# A nanobody against a DUF177 domain-containing protein

The starting design was a nanobody (VHH) set against a DUF177 domain-containing protein from Hansschlegelia.

Target sequence: MSDLPLSRPLQVSDVPAEGLEFEILPSEEERKALAAFNEDVISIESFAAKLHVTPLGRNGLRARGRLEAATTRSCSVTLEPFNENVAEDIDVRFVPGASPDDLRDDAPEPLEGGEVDLGVIVGEFFTLGLDPYPRKPGVVFDPPSDEAPESPFAVLKALAKDGSQRDS

Starting nanobody: EVQLVESGGGVVQPGGSLRLSCVASRITYKLGWMAWYRQTPGNQRDWLATIYLFGPTDYADSVKGRFTVSRDNAKNTVYLQMNSLRPEDTALYYCRDRLRGYWGQGTLVTVSS

Residues are numbered sequentially along each chain, not by an antibody scheme. All structures and effects described here came from computed predictions, not measurements.

The nanobody's CDR1 and CDR2 lay across a target helix bearing E124, T127 and L128, with CDR2 also reaching target P5 and F37. In CDR3, R98 formed a salt bridge with E109 in a target loop. Each design was compared with the best so far, called the reference.

## CDR1 and CDR2 around the target helix

The first design carried Y29→F in CDR1, where the tyrosine had no stable contact with the target. Predicted affinity rose sharply, and this became the reference. F29 only grazed target P132, but the binder resettled, and its W33 gained contact with target V92 and F125 and a hydrogen bond to E124. Removing the hydroxyl may have helped indirectly, by changing how the loop sat.

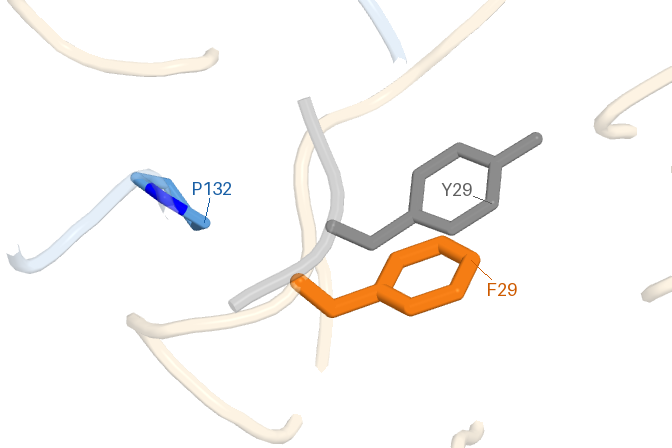
Y29→F near target P132, with the old side chain gray, the new one orange and the target's residues blue. In every panel, a dashed line is a polar contact in that particular model; a bond that most other predictions lack is treated as absent in the text.

Next came K30→Q with W33→M in CDR1. The lysine had rested against target T127 and P132, and the tryptophan against V92, E109 and F125. Predicted binding was much weaker. Q30 retained only T127, and M33 only a backbone hydrogen bond to target E124. Losing the broad indole surface was a plausible cause, though neither mutation was tested alone.

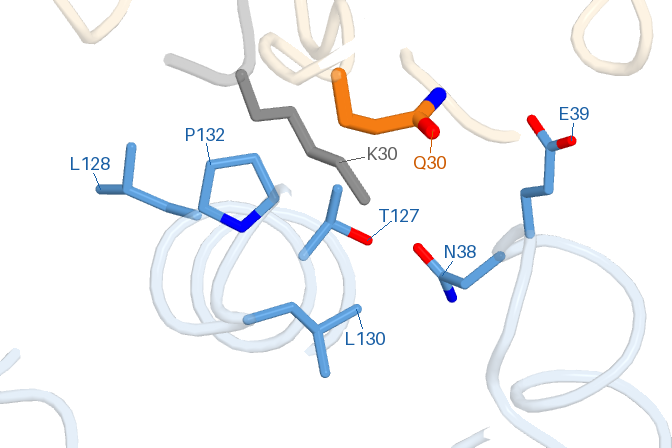
K30→Q with target T127, L128, L130 and P132.

In CDR2, Y52→K replaced a tyrosine that hydrogen-bonded to target E109. This was predicted to impair binding severely. K52 merely brushed target E124, and binder W33 lost its hold on V92 and F125 as the complex rearranged. Despite the acidic surroundings, a flexible positive side chain apparently could not substitute for the ring and its hydroxyl.

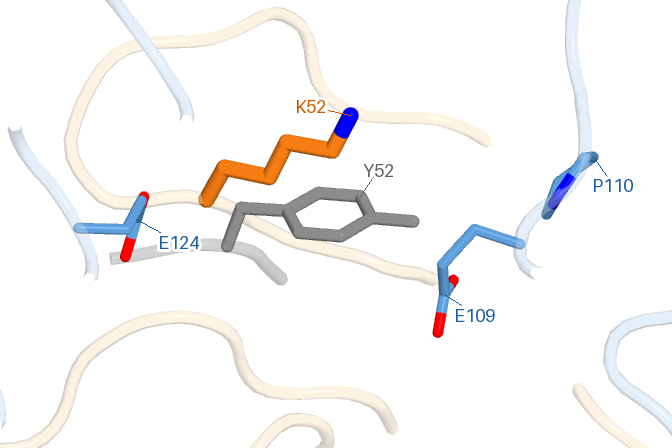
Y52→K with target E109, P110 and E124.

F54→M changed a CDR2 residue that touched target L4, P5, F37, V120, G123 and E124. Predicted affinity was far higher, and the mutation was kept. Methionine gave up L4 and V120 but held the rest, while binder K30 gained contact with target L128 and a hydrogen bond to the L130 backbone. A pliable hydrophobic chain probably let both loops seat better.

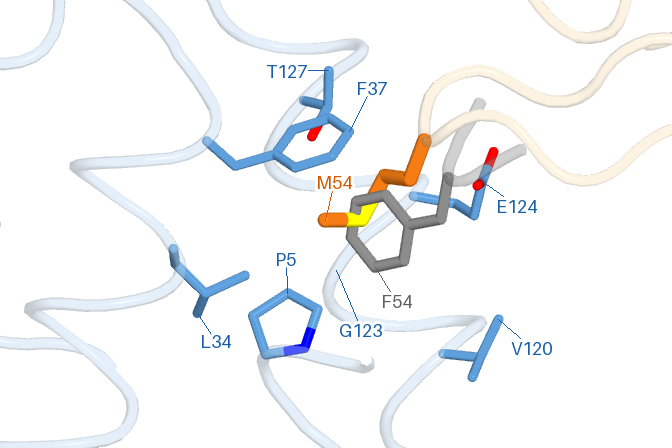
F54→M among target P5, F37, G123 and E124.

W33→N and M54→Y together replaced the indole spanning target V92, E109, E124 and F125 and the methionine beside P5 and F37. Predicted affinity fell. N33 kept just a hydrogen bond to target E124. Y54 added bonds to target G123 and T127, but binder K30 lost its bonds to the target backbone. The new polar contacts seemed not to repay these losses, for which either mutation could have been responsible.

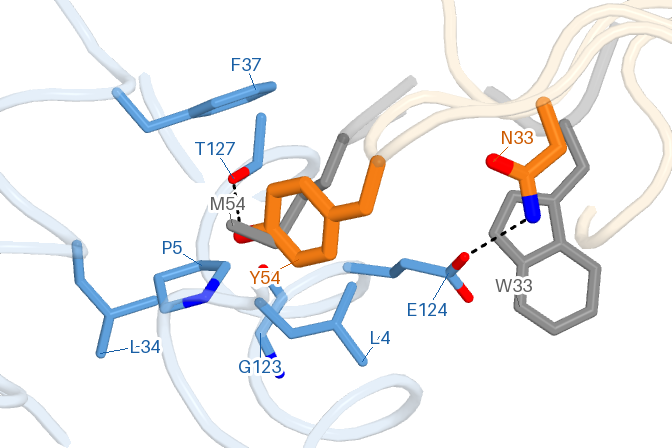
M54→Y, made with W33→N, beside target P5, F37, G123 and T127.

## The CDR3 arginine and CDR1

G32→R altered a CDR1 glycine lightly touching target L128, while R98→Y removed the salt bridge to target E109. Predicted binding was far weaker. The binder could not be placed reliably, so new contacts could not be read. Crowding at position 32 and the lost charge pair were both possible explanations.

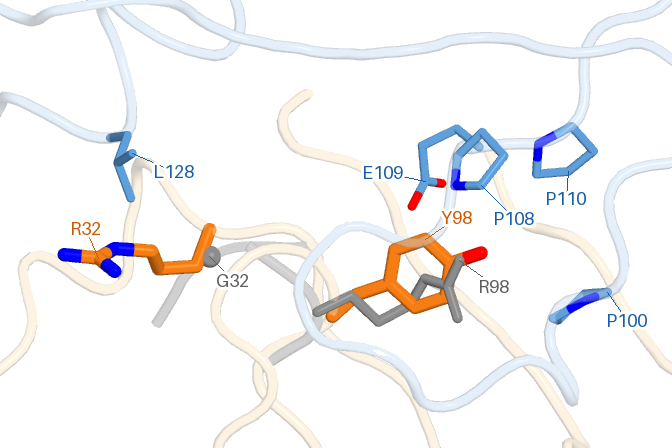
R98→Y and G32→R laid onto the reference pose, with target P108, E109 and L128.

Another design combined T28→H, at a CDR1 residue skimming target D131 and P132, with R98→N at the same salt bridge. The pair was expected to hurt considerably. H28 hydrogen-bonded to target Y133 and N98 to E109, but the binder moved and its K30 lost its bonds to the target backbone. A short neutral amide may have been a poor replacement for arginine, although the histidine could also have contributed.

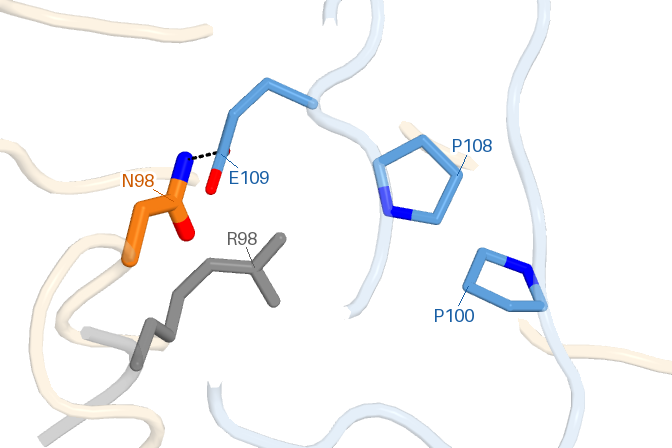
R98→N with target P100, P108 and E109.

## The CDR2 loop and the helix face

Binder L53 lay against target E124, T127 and L128, with a backbone hydrogen bond to E124. With L53→P, predicted affinity dropped steeply. Proline touched the same residues, but it has no backbone NH to donate, which likely explained the loss of that bond. Binder M54 also lost its backbone bond to E124.

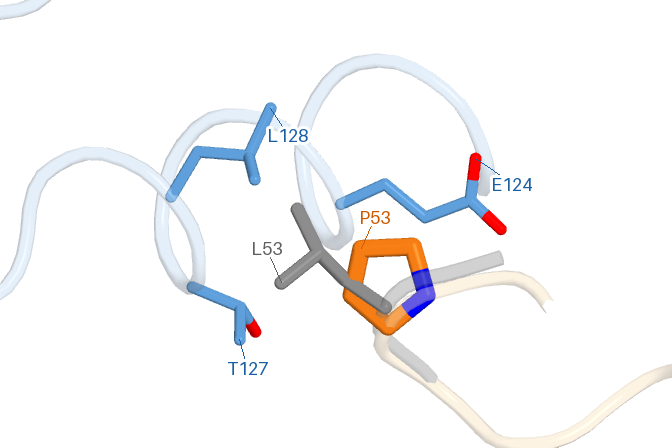
L53→P against target E124, T127 and L128.

G32→S and P56→I changed two peripheral residues, which had grazed target L128 and E124 respectively. They were predicted to improve binding, and both entered the reference. S32 still only brushed L128 and I56 lightly met target V120, while binder Y52 settled against target E109. The benefit may have come from a change in loop geometry and could not be assigned to either mutation.

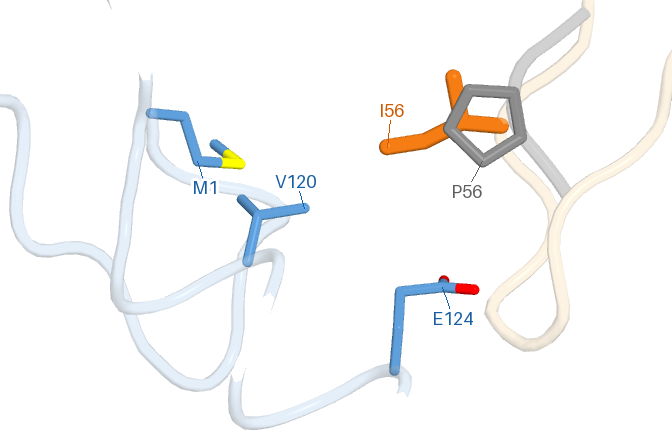
P56→I near target V120 and E124.

## CDR1 at the end of the helix

Binder K30 now hydrogen-bonded to the backbone of target T127 and L130 and touched L128 and P132. K30→R was combined with M54→Y, at the methionine beside target P5 and F37. Predicted affinity was much lower. R30 kept the T127 bond but not the one to L130, and Y54 bonded to the target G123 backbone. Binder D58 also ended up near the like-charged target E112. Either larger side chain may have disturbed the fit.

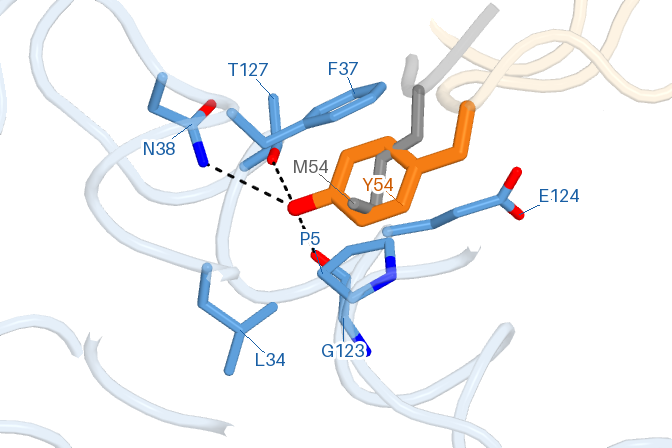
M54→Y with target P5, F37, G123 and E124.

K30→N shortened that same lysine, and I56→K put a charge at the light contact with target V120. Predicted binding weakened greatly. K56 reached target L4, D117 and V120, but N30 made no lasting contact. Asparagine was probably too short to reach the backbone sites, though its effect was not isolated.

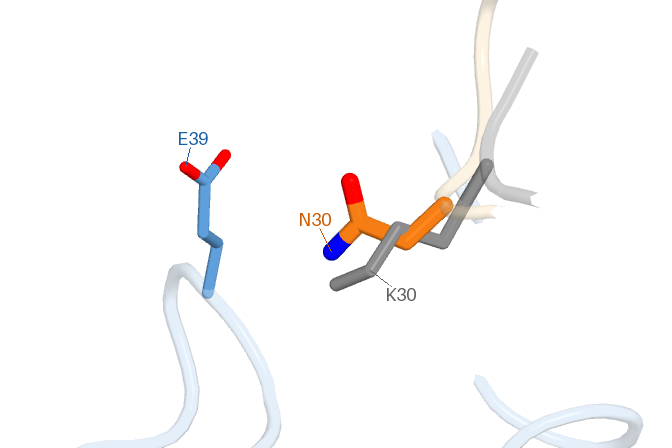
K30→N, with the previous binder laid onto the new pose, near target E39.

S32→Y placed a ring where serine had just reached target L128. Predicted affinity fell a long way. Y32 did contact target F125 and L128, but binder K30 lost L128, P132 and its bond to L130. The added bulk seemed to displace a more useful neighbor.

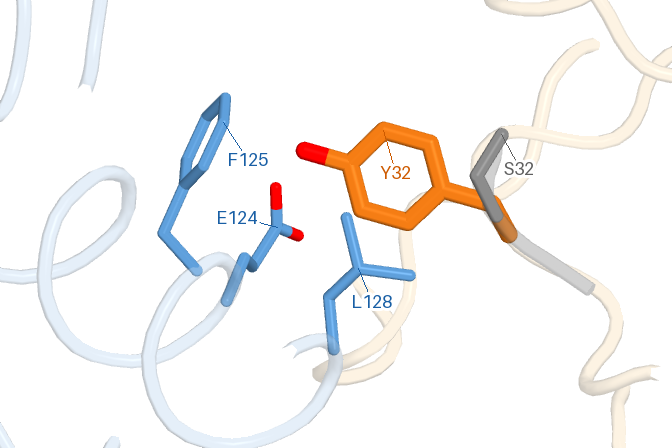
S32→Y with target E124, F125 and L128.

I27→V trimmed a residue touching target Y133, and S32→E enlarged the one beside target L128. Together they were predicted to impair binding badly. V27 retained Y133 and E32 pressed against L128, which binder K30 no longer touched. Crowding or an unwelcome negative charge at position 32 would fit, but the valine could not be ruled out.

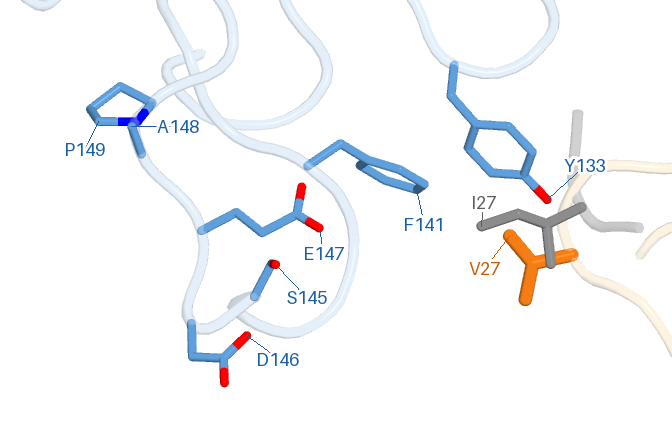
I27→V with target Y133, F141 and D146.

K30→W, made alone, exchanged the lysine bonded to target T127 and L130 for an indole. Predicted binding was drastically weaker. No dependable binding arrangement emerged, so the reason remained uncertain, though a rigid ring would be unlikely to mimic a slender chain ending in an ammonium group.

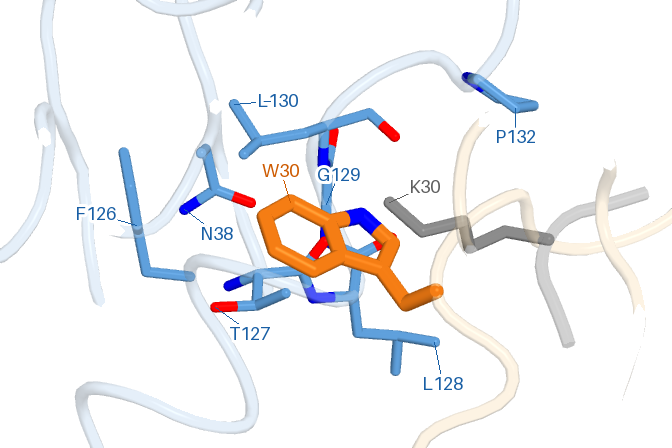
K30→W laid onto the reference pose, with target T127, L128, L130 and P132.

K30→Y tried a smaller ring at the same backbone-binding site. This was expected to hurt greatly. Y30 touched only target L130, without the lysine's hydrogen bonds, and binder W33 and Y52 lost their bonds to target E124 and E109. The lysine appeared to help hold the wider interface in register.

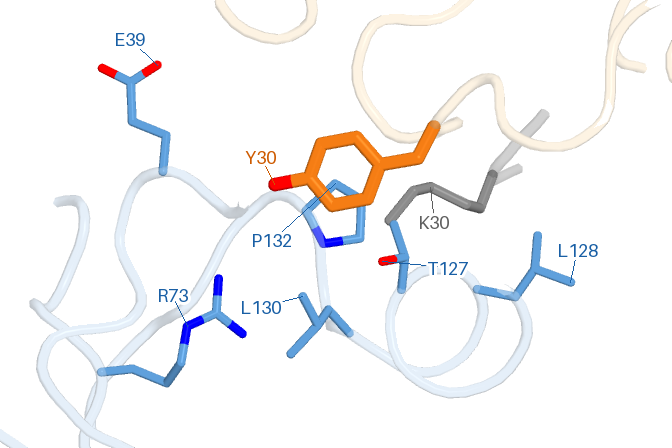
K30→Y with target T127, L128, L130 and P132.

## The CDR2 leucine

L53→M was a conservative change to the leucine lying on target E124, T127 and L128. Predicted affinity was markedly lower. Methionine preserved those contacts and the backbone bond, while the binder shifted, its K30 leaving target P132 and its Y52 loosening against E109. Leucine's branched shape may have mattered, but the contacts did not explain so large an effect.

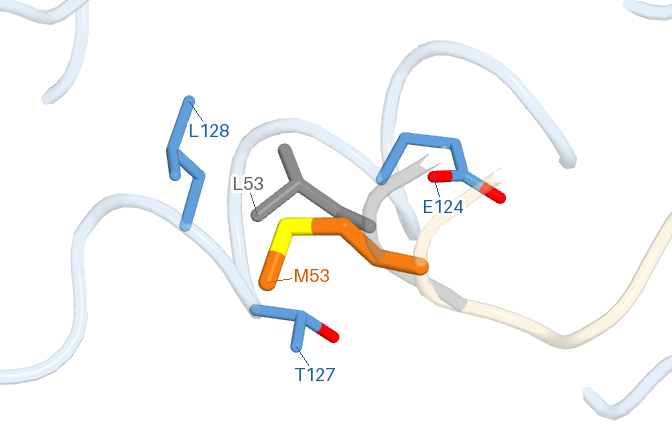
L53→M against target E124, T127 and L128.

L53→K put a positive charge on that same helix face. Predicted binding became far weaker. K53 kept the backbone bond to target E124 but turned toward F37 and N38, hydrogen-bonding to both, and binder K30 lost its bonds to T127 and L130. Polar partners probably drew the lysine away from the surface that leucine had covered.

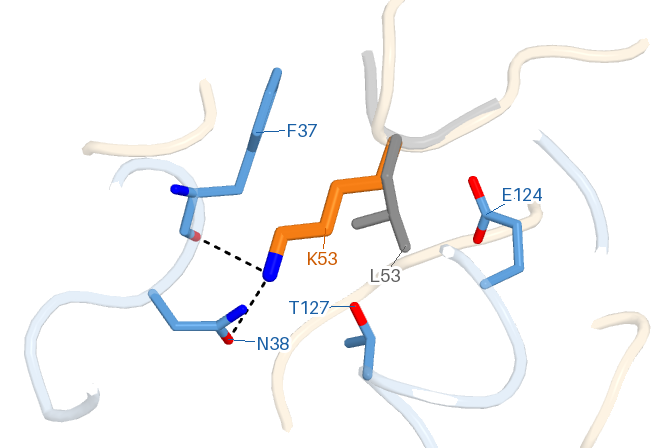
L53→K, with the previous binder laid onto the new pose, near target F37, N38, E124 and T127.

## The assembled interface

The best design carried Y29→F, G32→S, F54→M and P56→I. Its interface was confidently modelled, and its predicted affinity was far higher than that of the start.

Final nanobody: EVQLVESGGGVVQPGGSLRLSCVASRITFKLSWMAWYRQTPGNQRDWLATIYLMGITDYADSVKGRFTVSRDNAKNTVYLQMNSLRPEDTALYYCRDRLRGYWGQGTLVTVSS

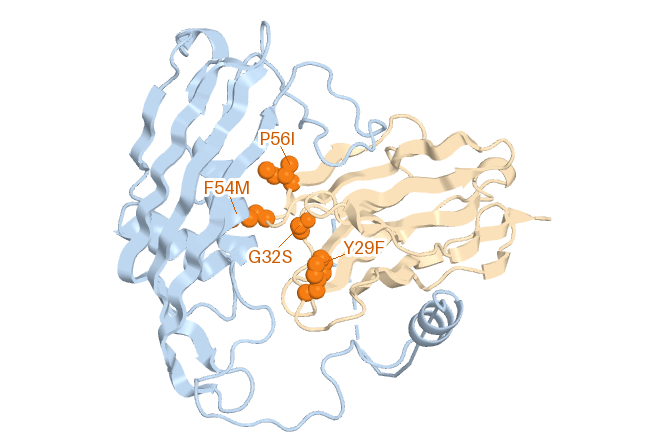
The final complex, with the target pale blue, the binder pale orange and the side chains that differ from the start as orange spheres.

The predictions favored a binder that gripped the target helix around E124 through both hydrogen bonds and nonpolar contact. In CDR2, that meant leucine at 53 with its backbone NH available, methionine at 54 beside target P5 and F37, and tyrosine at 52 bonded to target E109. In CDR1, they favored lysine at 30 for the backbone of target T127 and L130, phenylalanine over tyrosine at 29, and a small residue at 32. Binder W33, covering target V92 and F125, and R98, paired with target E109, also looked worth keeping, although they were changed only alongside other residues.

The predictions disfavored rings at binder position 30, bulk at 32, lysine at 52, and proline, methionine or lysine at 53. New contacts at a mutated position were generally not expected to help when they came at the cost of those already made by its neighbors.